Editing a minibinder against a MarR-type protein

A lone histidine, set in a helix near the target's C-terminus, is the most distinctive residue of this site. The target was an HTH marR-type domain-containing protein from Parvularculaceae, and the binder was a helical miniprotein of 73 residues. All structures and binding outcomes here were computed, and none was measured.

Target: MSEERDIAPDRKARGIALLLEQTARLVYDEKQPRALHAVQWSALRYLERAGAKSRNVAGLAKYLGVTSGPASRTAASLVSRGLAEVMDSPTDSRTKIINLTDAGHAALEHDPLNRCARIVHELGDDELSTLALALNKLHSRLSKPSDD

Starting binder: SREEEILEEIKKAVKKFLEEGELDESVKKLVPLFKELSEKGQKKAVLFFLDQDNVMAVPLMREMLKEYYKSQE

The predicted pose of the binder on its target:
């Protein structure tokens, strides 16, 4: 007879995992035609704030935590929608730069993460730092399972 | 204070990274500084990472914390 916890996480841990999944689903509204997907929003945020030397597929891939193929496809999807454009680097014609268009900048005014951030803003600094550390630990462990 | 000095070193390293610094070298410098902080100081440092305008501060913090947790073994 196996114990209740031999093969399953603690009930509180399962509850938190469910809450995370349900909360993440609320951030992005995919029901509208032409709605941007989460990864496309992430790419827009990166391209708006990244330094000039990093506004390329390699920098985007690093930010997204993916290889260059998926990053390139995400950039291409933004270009196809008129939100970004690719051009040669003024200092190295073999290097491609990805810049936001005016439409790309305008789209970010409606970034669905903004509502989530306003709600998170209501937390105090101690709660914010504790949450950030907990989320980072979860992200690290999901990316590469720990032997601990 | 010593903790304030460590926090200032962390802030300088983060800003240097955001000016096109190298991730691995920045993490290598940041981990020992972060380890010297109290729990309260570590929370202050985390808030500093989150307050940066450049979104690359988040991946930097993430990689620093990943290495920090490994070093606690």
């Amino acid at each position: 007879m196996s114990e209740e916890r031999d093969i399953a996480p603690d009930r509180k841990a399962r509850g938190i995992a469910l809450l995370l999944e349900q909360t993440a689903r609320l951030v992005y509204d995919e029901k509208q035609p032409r709605a941007l997907h989460a990864v496309q929003w992430s790419a827009l945020r990166y391209l708006e704030r990244a330094g000039a030397k990093s506004r390329n597929v390699a920098g985007l891939a690093k930010y997204l935590g993916v290889t260059s193929g998926p990053a390139s496809r995400t950039a291409a999807s933004l270009v196809s929608r008129g939100l970004a454009e690719v051009m040669d680097s003024p200092t190295d014609s073999r290097t491609k730069i990805i810049n936001l268009t005016d439409a790309g900048h305008a789209a970010l005014e409606h970034d669905p993460l903004n509502r989530c951030a306003r709600i998170v803003h209501e937390l105090g600094d101690d709660e914010l730092s504790t949450l950030a550390l907990a989320l980072n630990k979860l992200h690290s462990r999901l990316s590469k399972p720990s032997d601990d | 204070s010593r903790e304030e000095e460590i926090l200032e070193e962390i802030k300088k390293a983060v800003k240097k990274f955001l000016e096109e610094g190298e991730l691995d070298e920045s993490v290598k410098k940041l981990v020992p500084l972060f380890k010297e902080l109290s729990e309260k100081g570590q929370k202050k440092a985390v808030l500093f990472f989150l307050d940066q305008d450049n979104v690359m501060a988040v991946p930097l913090m993430r990689e620093m914390l990943k290495e920090y947790y490994k070093s606690q073994e």

Initially, binder helix 3 placed Lys43, Val46 and Leu47 along target Asp125 to Leu133. On helix 4, Met56 and Pro59 met a patch formed by target Tyr46 and Tyr63, while Arg62, Leu65 and Tyr69 lay along target Leu133 to His139. Each round edited the parent sequence, meaning the best binder so far.

1. With E20K+K66E+E73T, predicted affinity slipped. Binder positions 20 and 73 had no lasting contact before or after, and Glu66 only grazed target Ser140 and Lys144. Binder Val55 even gained packing against target Arg45, so the contacts did not explain the loss.

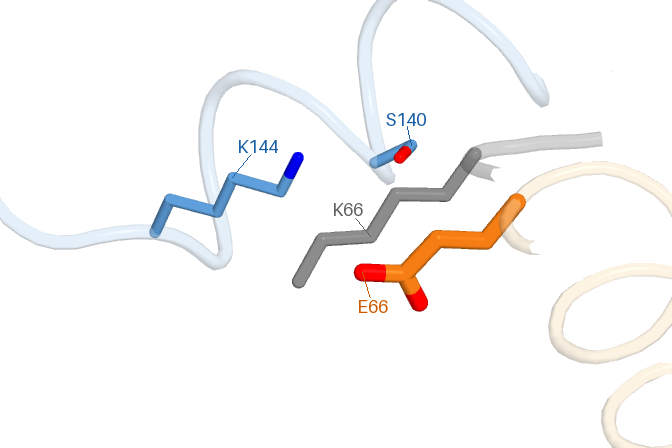
K66E, with the old side chain in gray, the new one in orange, and target Ser140 and Lys144 in blue. The close-ups each come from a single predicted structure, whose polar contacts are dashed; the discussion ignores those that don't recur across predictions.

2. L47F+D53E amounted to a predicted downgrade to binding. Binder Leu47 had rested against target Asp125 and Ser129, while loop residue Asp53 had no regular partner. The variant could not be placed reliably, so crowding by the larger ring was only a possibility.

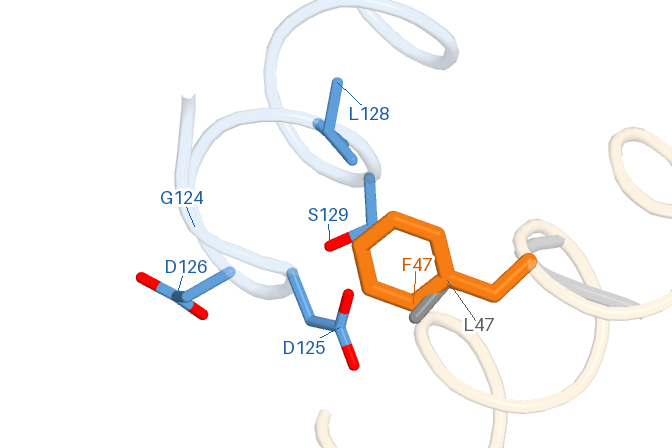
L47F laid onto the earlier design's pose, near target Asp125, Leu128 and Ser129.

3. After L47W+K66R+E73L, the complex was expected to form less readily. No trustworthy pose emerged. Of the replaced residues, only Leu47 had been firmly engaged, making tryptophan's bulk beside target Asp125 and Ser129 the natural suspect.

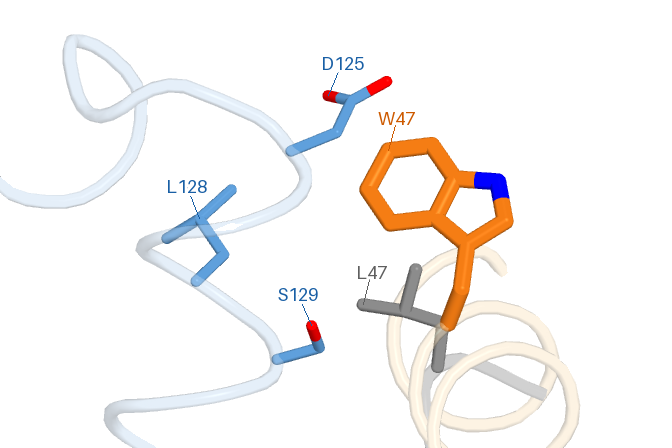
L47W beside target Asp125, Leu128 and Ser129.

4. Pairing M56H+R62H+K66Y with the target was computed to be unfavorable. Binder Met56 had leaned on target Tyr46 and Tyr63, Arg62 had met target His139, and Lys66 had skimmed target Ser140. Histidines may have lacked the reach of those long, flexible side chains, though the new geometry was uncertain.

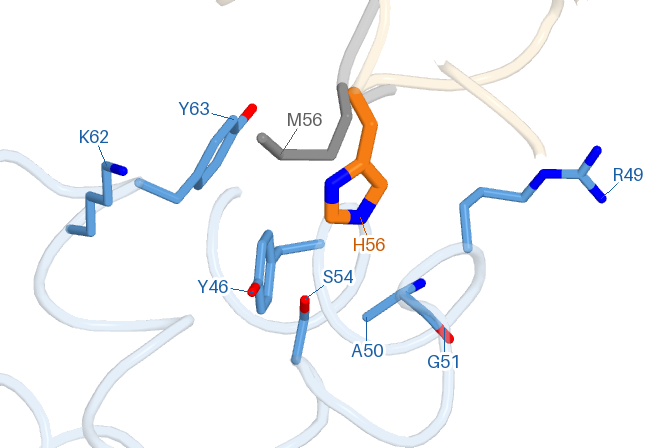
M56H near target Tyr46, Arg49 and Tyr63.

5. Taken together, D53E+M56F+R62M appeared to disfavor binding in the model. A rigid ring replaced the methionine facing the target's tyrosines, and the residue facing target His139 lost its charge. Without a dependable pose, neither could be singled out.

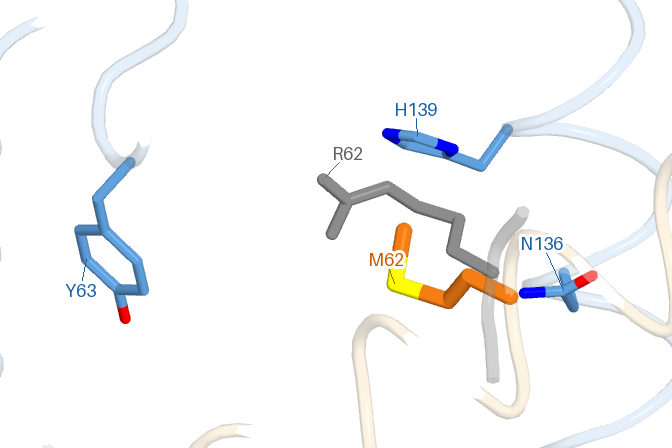
R62M near target Tyr63, Asn136 and His139.

6. Given G21E+K28E+E39P, the binder was predicted to bind worse. None of the original residues had held the target steadily, and the variant's placement was unclear. Losing a loop glycine or putting proline into helix 3 may have disturbed the binder's own fold.

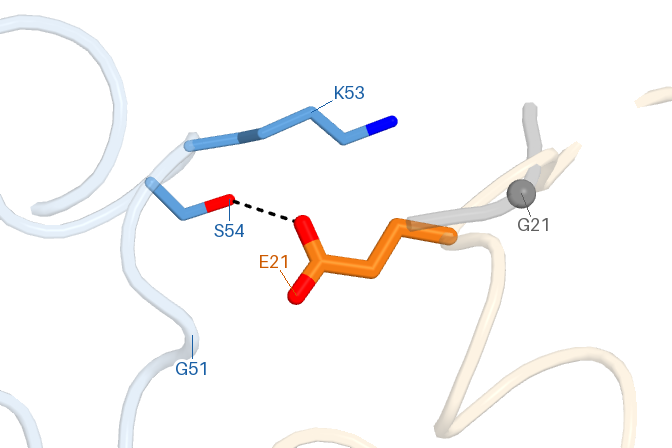
G21E with target Gly51, Lys53 and Ser54.

7. Where V55I+R62H was made, modelled affinity fell. Binder Val55, on helix 4, had only brushed target Arg45 and Arg49, whereas Arg62 had lain against target His139. Shortening the arginine seemed the likelier cause, but there was no reliable pose to check.

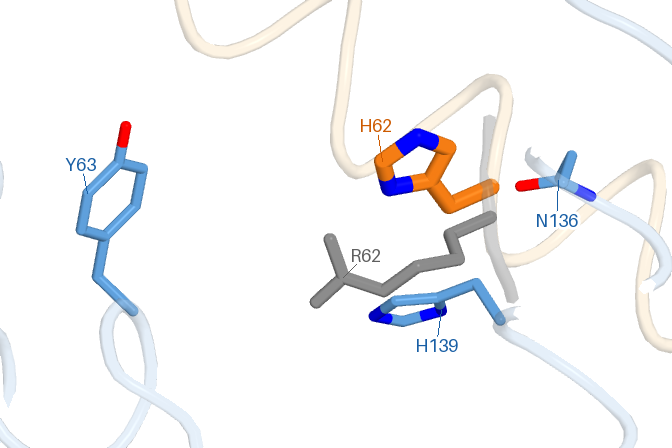
R62H beside target Tyr63, Asn136 and His139.

8. E20Q+V55P+R62N was a step down for predicted binding. Binder Gln20 stayed free, Pro55 met target Arg49, Asn62 kept target His139, and Leu50 gained target Ala132. However, packing was lost between binder Lys43 and target Ser129, and between binder Tyr69 and target Lys137, perhaps outweighing the gains.

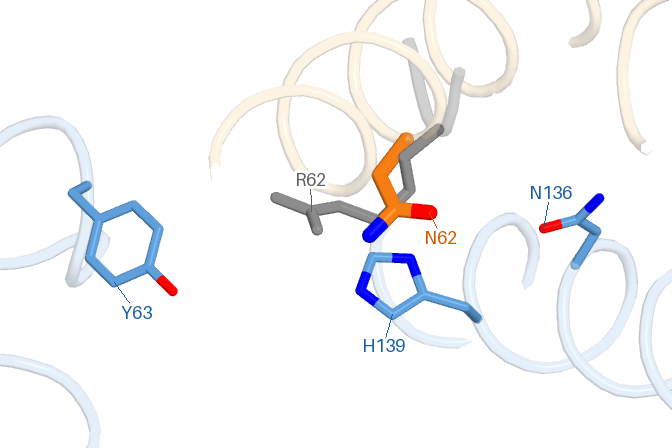
R62N near target Tyr63, Asn136 and His139.

9. With E20K+L47P, the modelled complex formed less readily. Binder Glu20 had been outside the interface, while Leu47 had faced target Asp125 and Ser129. Proline lacks the backbone hydrogen that helices rely on and may have distorted helix 3, although no convincing pose was found.

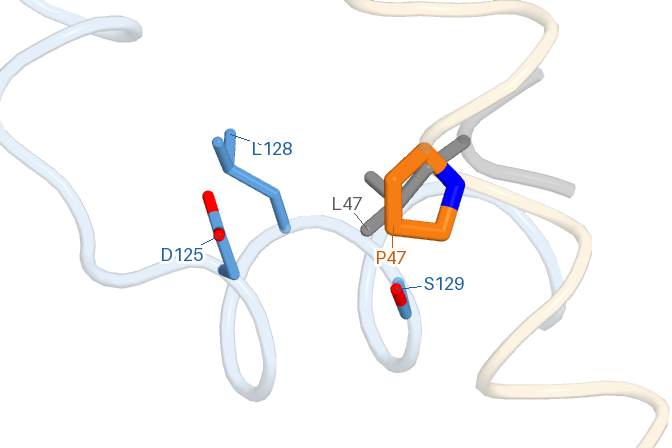
L47P beside target Asp125, Leu128 and Ser129.

10. Against this target, L65F+Y69F was predicted to be favorable, and it became the parent sequence. Binder Phe65 retained target Leu133 and Asn136, Phe69 retained target Lys137, and Lys66 settled onto target Ser140. Phenylalanine plausibly suited the hydrocarbon stem of Lys137, but the two helix 4 edits were not tested separately.

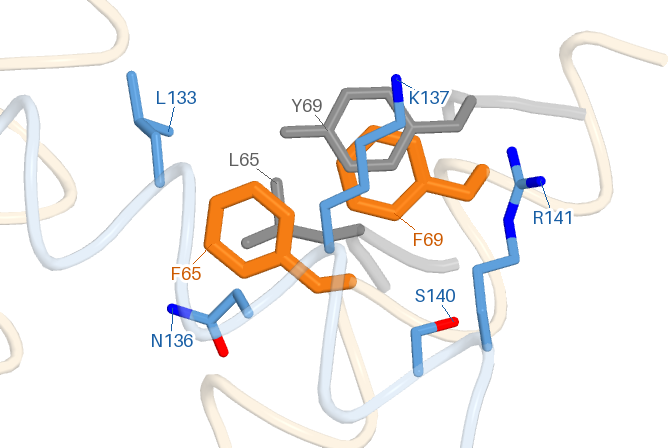
L65F+Y69F with target Leu133, Asn136, Lys137 and Ser140.

11. As a pair, L47A+E73K appeared to disfavor modelled binding strongly. Binder Ala47 lost target Asp125 and scarcely reached Ser129, while the terminal edit removed only a faint contact with target Asp148. Alanine was probably too small to replace leucine's packing.

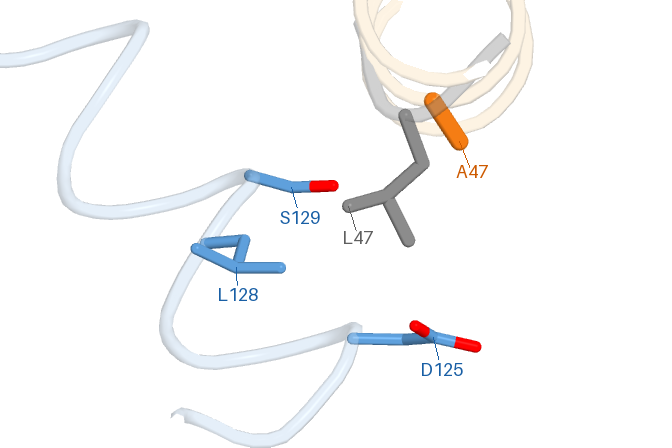
L47A near target Asp125, Leu128 and Ser129.

12. Given L50I+R62N+K66Y, the binder was expected to hold the target less well. Binder position 50 still grazed target Ala132, Asn62 kept target His139, and position 66 traded target Ser140 for Lys144. The salt bridge from binder Lys43 to target Asp126 disappeared, a plausible cause of the decline.

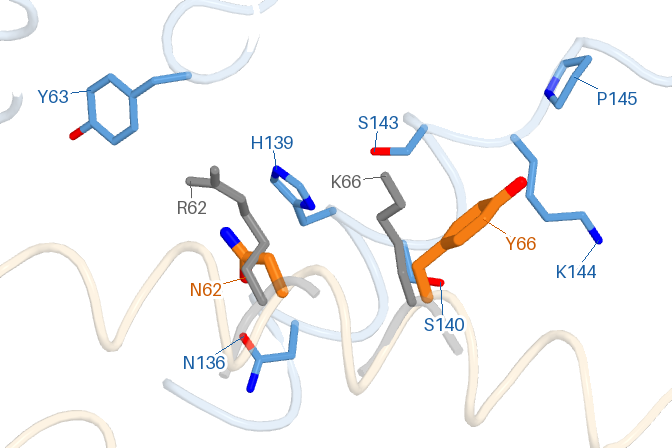
R62N+K66Y with target His139, Ser140 and Lys144.

13. With L23F+E67R, predicted affinity was roughly preserved, and the parent sequence stayed. On binder helix 2, Phe23 brushed target Lys62 as leucine had, and position 67 on helix 4 remained unengaged. Binder Lys66 lost its packing with target Ser140 at little apparent cost.

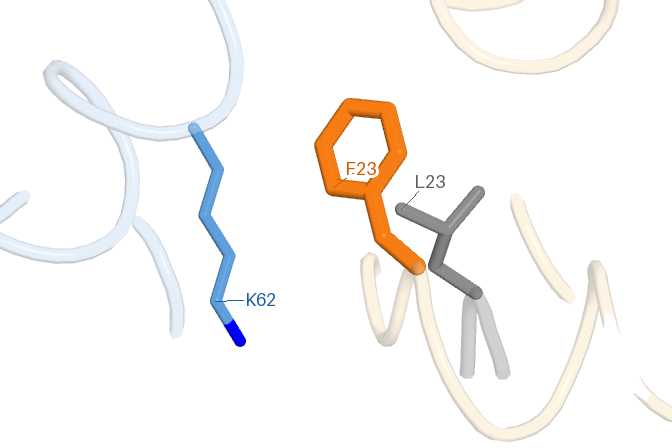
L23F beside target Lys62.

14. K43F+F65L was a large downgrade to predicted binding. Binder Lys43 had formed a salt bridge with target Asp126 and lain against Ser129 and Leu133, while Phe65 had covered target Leu133 and Asn136. Phenylalanine cannot replace a charge pair, which cast suspicion on K43F, though the variant's pose was unresolved.

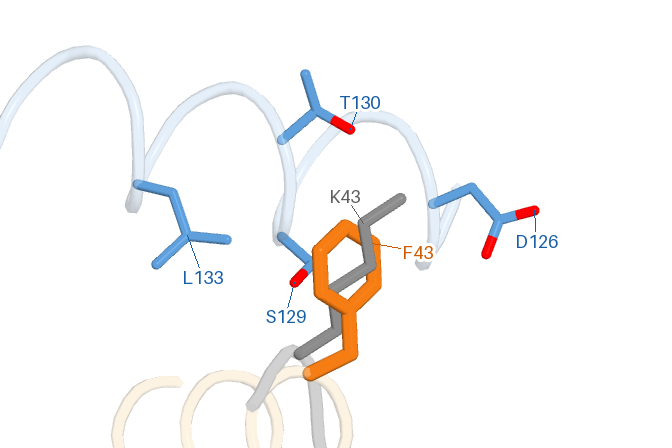
K43F near target Asp126, Ser129, Thr130 and Leu133.

15. After V46M+L47F, the complex was predicted to assemble less readily. Binder Met46 pressed against target Ser129 and Leu133, and Phe47 added target Leu128. Meanwhile, binder Lys43 lost target Leu133 and Lys66 lost target Ser140. The extra bulk may have bought local contact at the expense of overall fit.

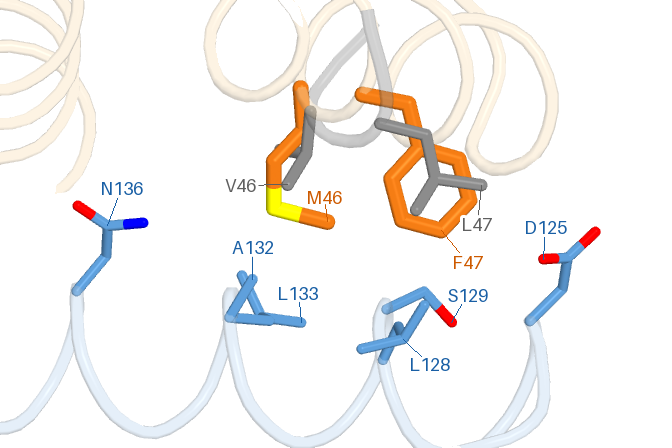
V46M+L47F with target Asp125, Leu128, Ser129 and Leu133.

16. Pairing K15I+P59Y+F65L with the target was computed to be highly favorable, giving a new parent sequence. Binder Pro59 had met only target Tyr63, but Tyr59 lay against both Tyr46 and Tyr63 and hydrogen-bonded to the latter's backbone. Binder Ile15 had no steady partner, and Leu65 kept target Leu133 and Asn136. Binder Val46, Met56 and Phe69 gained target Ser129, Ala50 and Asn136, respectively, although Lys43 lost target Leu133. Tyrosine's mix of aromatic packing and hydrogen bonding offered the likeliest explanation, but no variant isolated it.

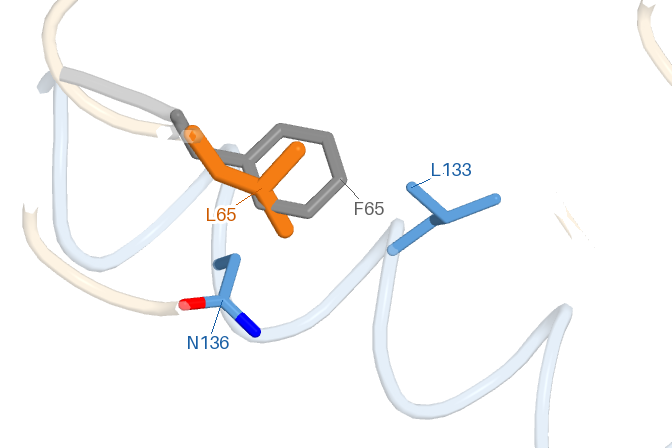
F65L beside target Leu133 and Asn136.

17. Taken together, S26A+L47R appeared to weaken predicted binding sharply. Binder position 26 stayed off the interface. Arg47 kept target Asp125, without a salt bridge, and lost Ser129. Its charge apparently made a poor substitute for leucine's compact surface, despite a new backbone hydrogen bond between binder Lys43 and target Ser129.

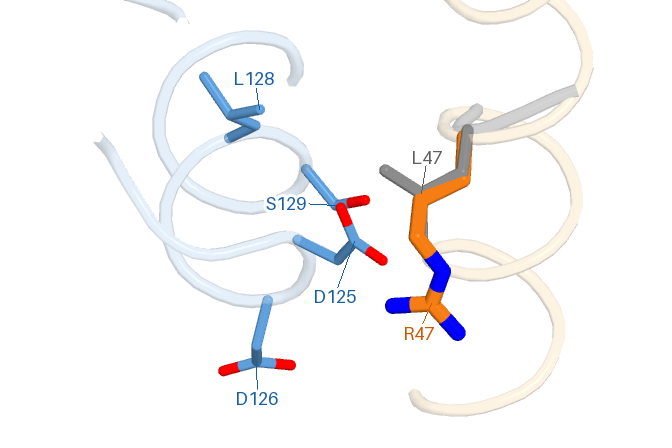
L47R near target Asp125, Asp126 and Ser129.

18. Given F34Q+K70Q, the binder was expected to bind about as before, and neither edit was kept. Binder position 34 gave up a glancing contact with target Leu133, while position 70 went from skimming target Ser140 to resting on Lys144. These peripheral changes may have been minor or offset each other.

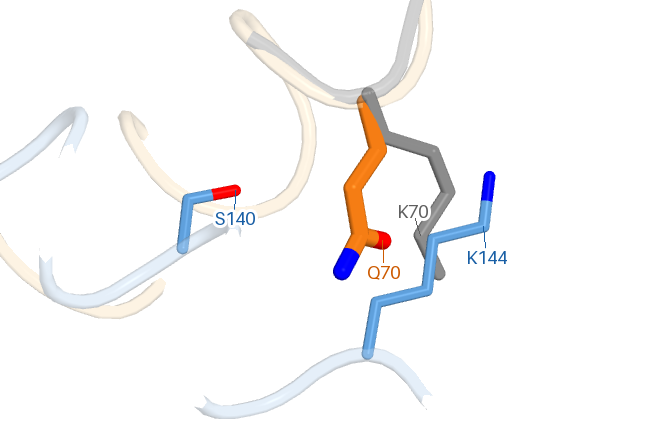
K70Q with target Ser140 and Lys144.

The best design came from round 16 and was predicted to bind far better than the start. It carried K15I+P59Y+Y69F, with position 65 back at leucine.

Final binder: SREEEILEEIKKAVIKFLEEGELDESVKKLVPLFKELSEKGQKKAVLFFLDQDNVMAVYLMREMLKEYFKSQE

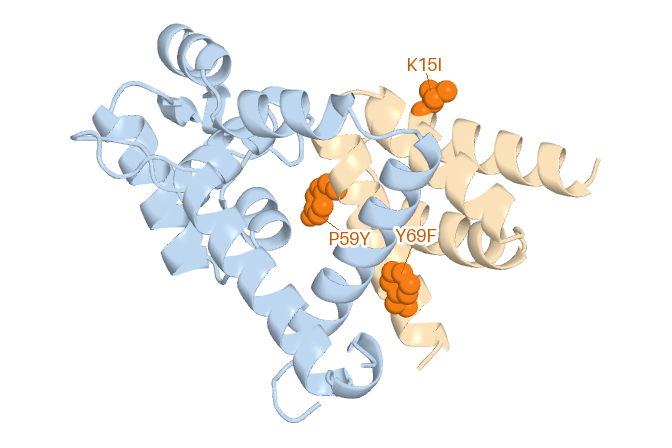
The final complex, with the target pale blue, the binder pale orange, and the K15I+P59Y+Y69F side chains as orange spheres.

On binder helix 3, the predictions favored lysine at 43 to pair with target Asp126, valine at 46 against target Ser129 and Leu133, and leucine at 47 against target Asp125 and Ser129. On helix 4, they favored flexible Met56 and aromatic Tyr59 at the target's tyrosine patch, with Val55 alongside and a long Arg62 spanning target His139 and the Tyr63 backbone. Hydrophobic Leu65 and Phe69 covered target Leu133 to Ser140. At the edges, binder Asp24 formed a salt bridge with target Lys62, as did Glu73 with target Arg141 and Lys144.

Since edits always came in groups, each preference remained an inference. The predictions argued against replacing Leu47 with an aromatic, alanine, proline or arginine, against giving up Lys43, Met56 or Arg62, and against putting proline into helix 3.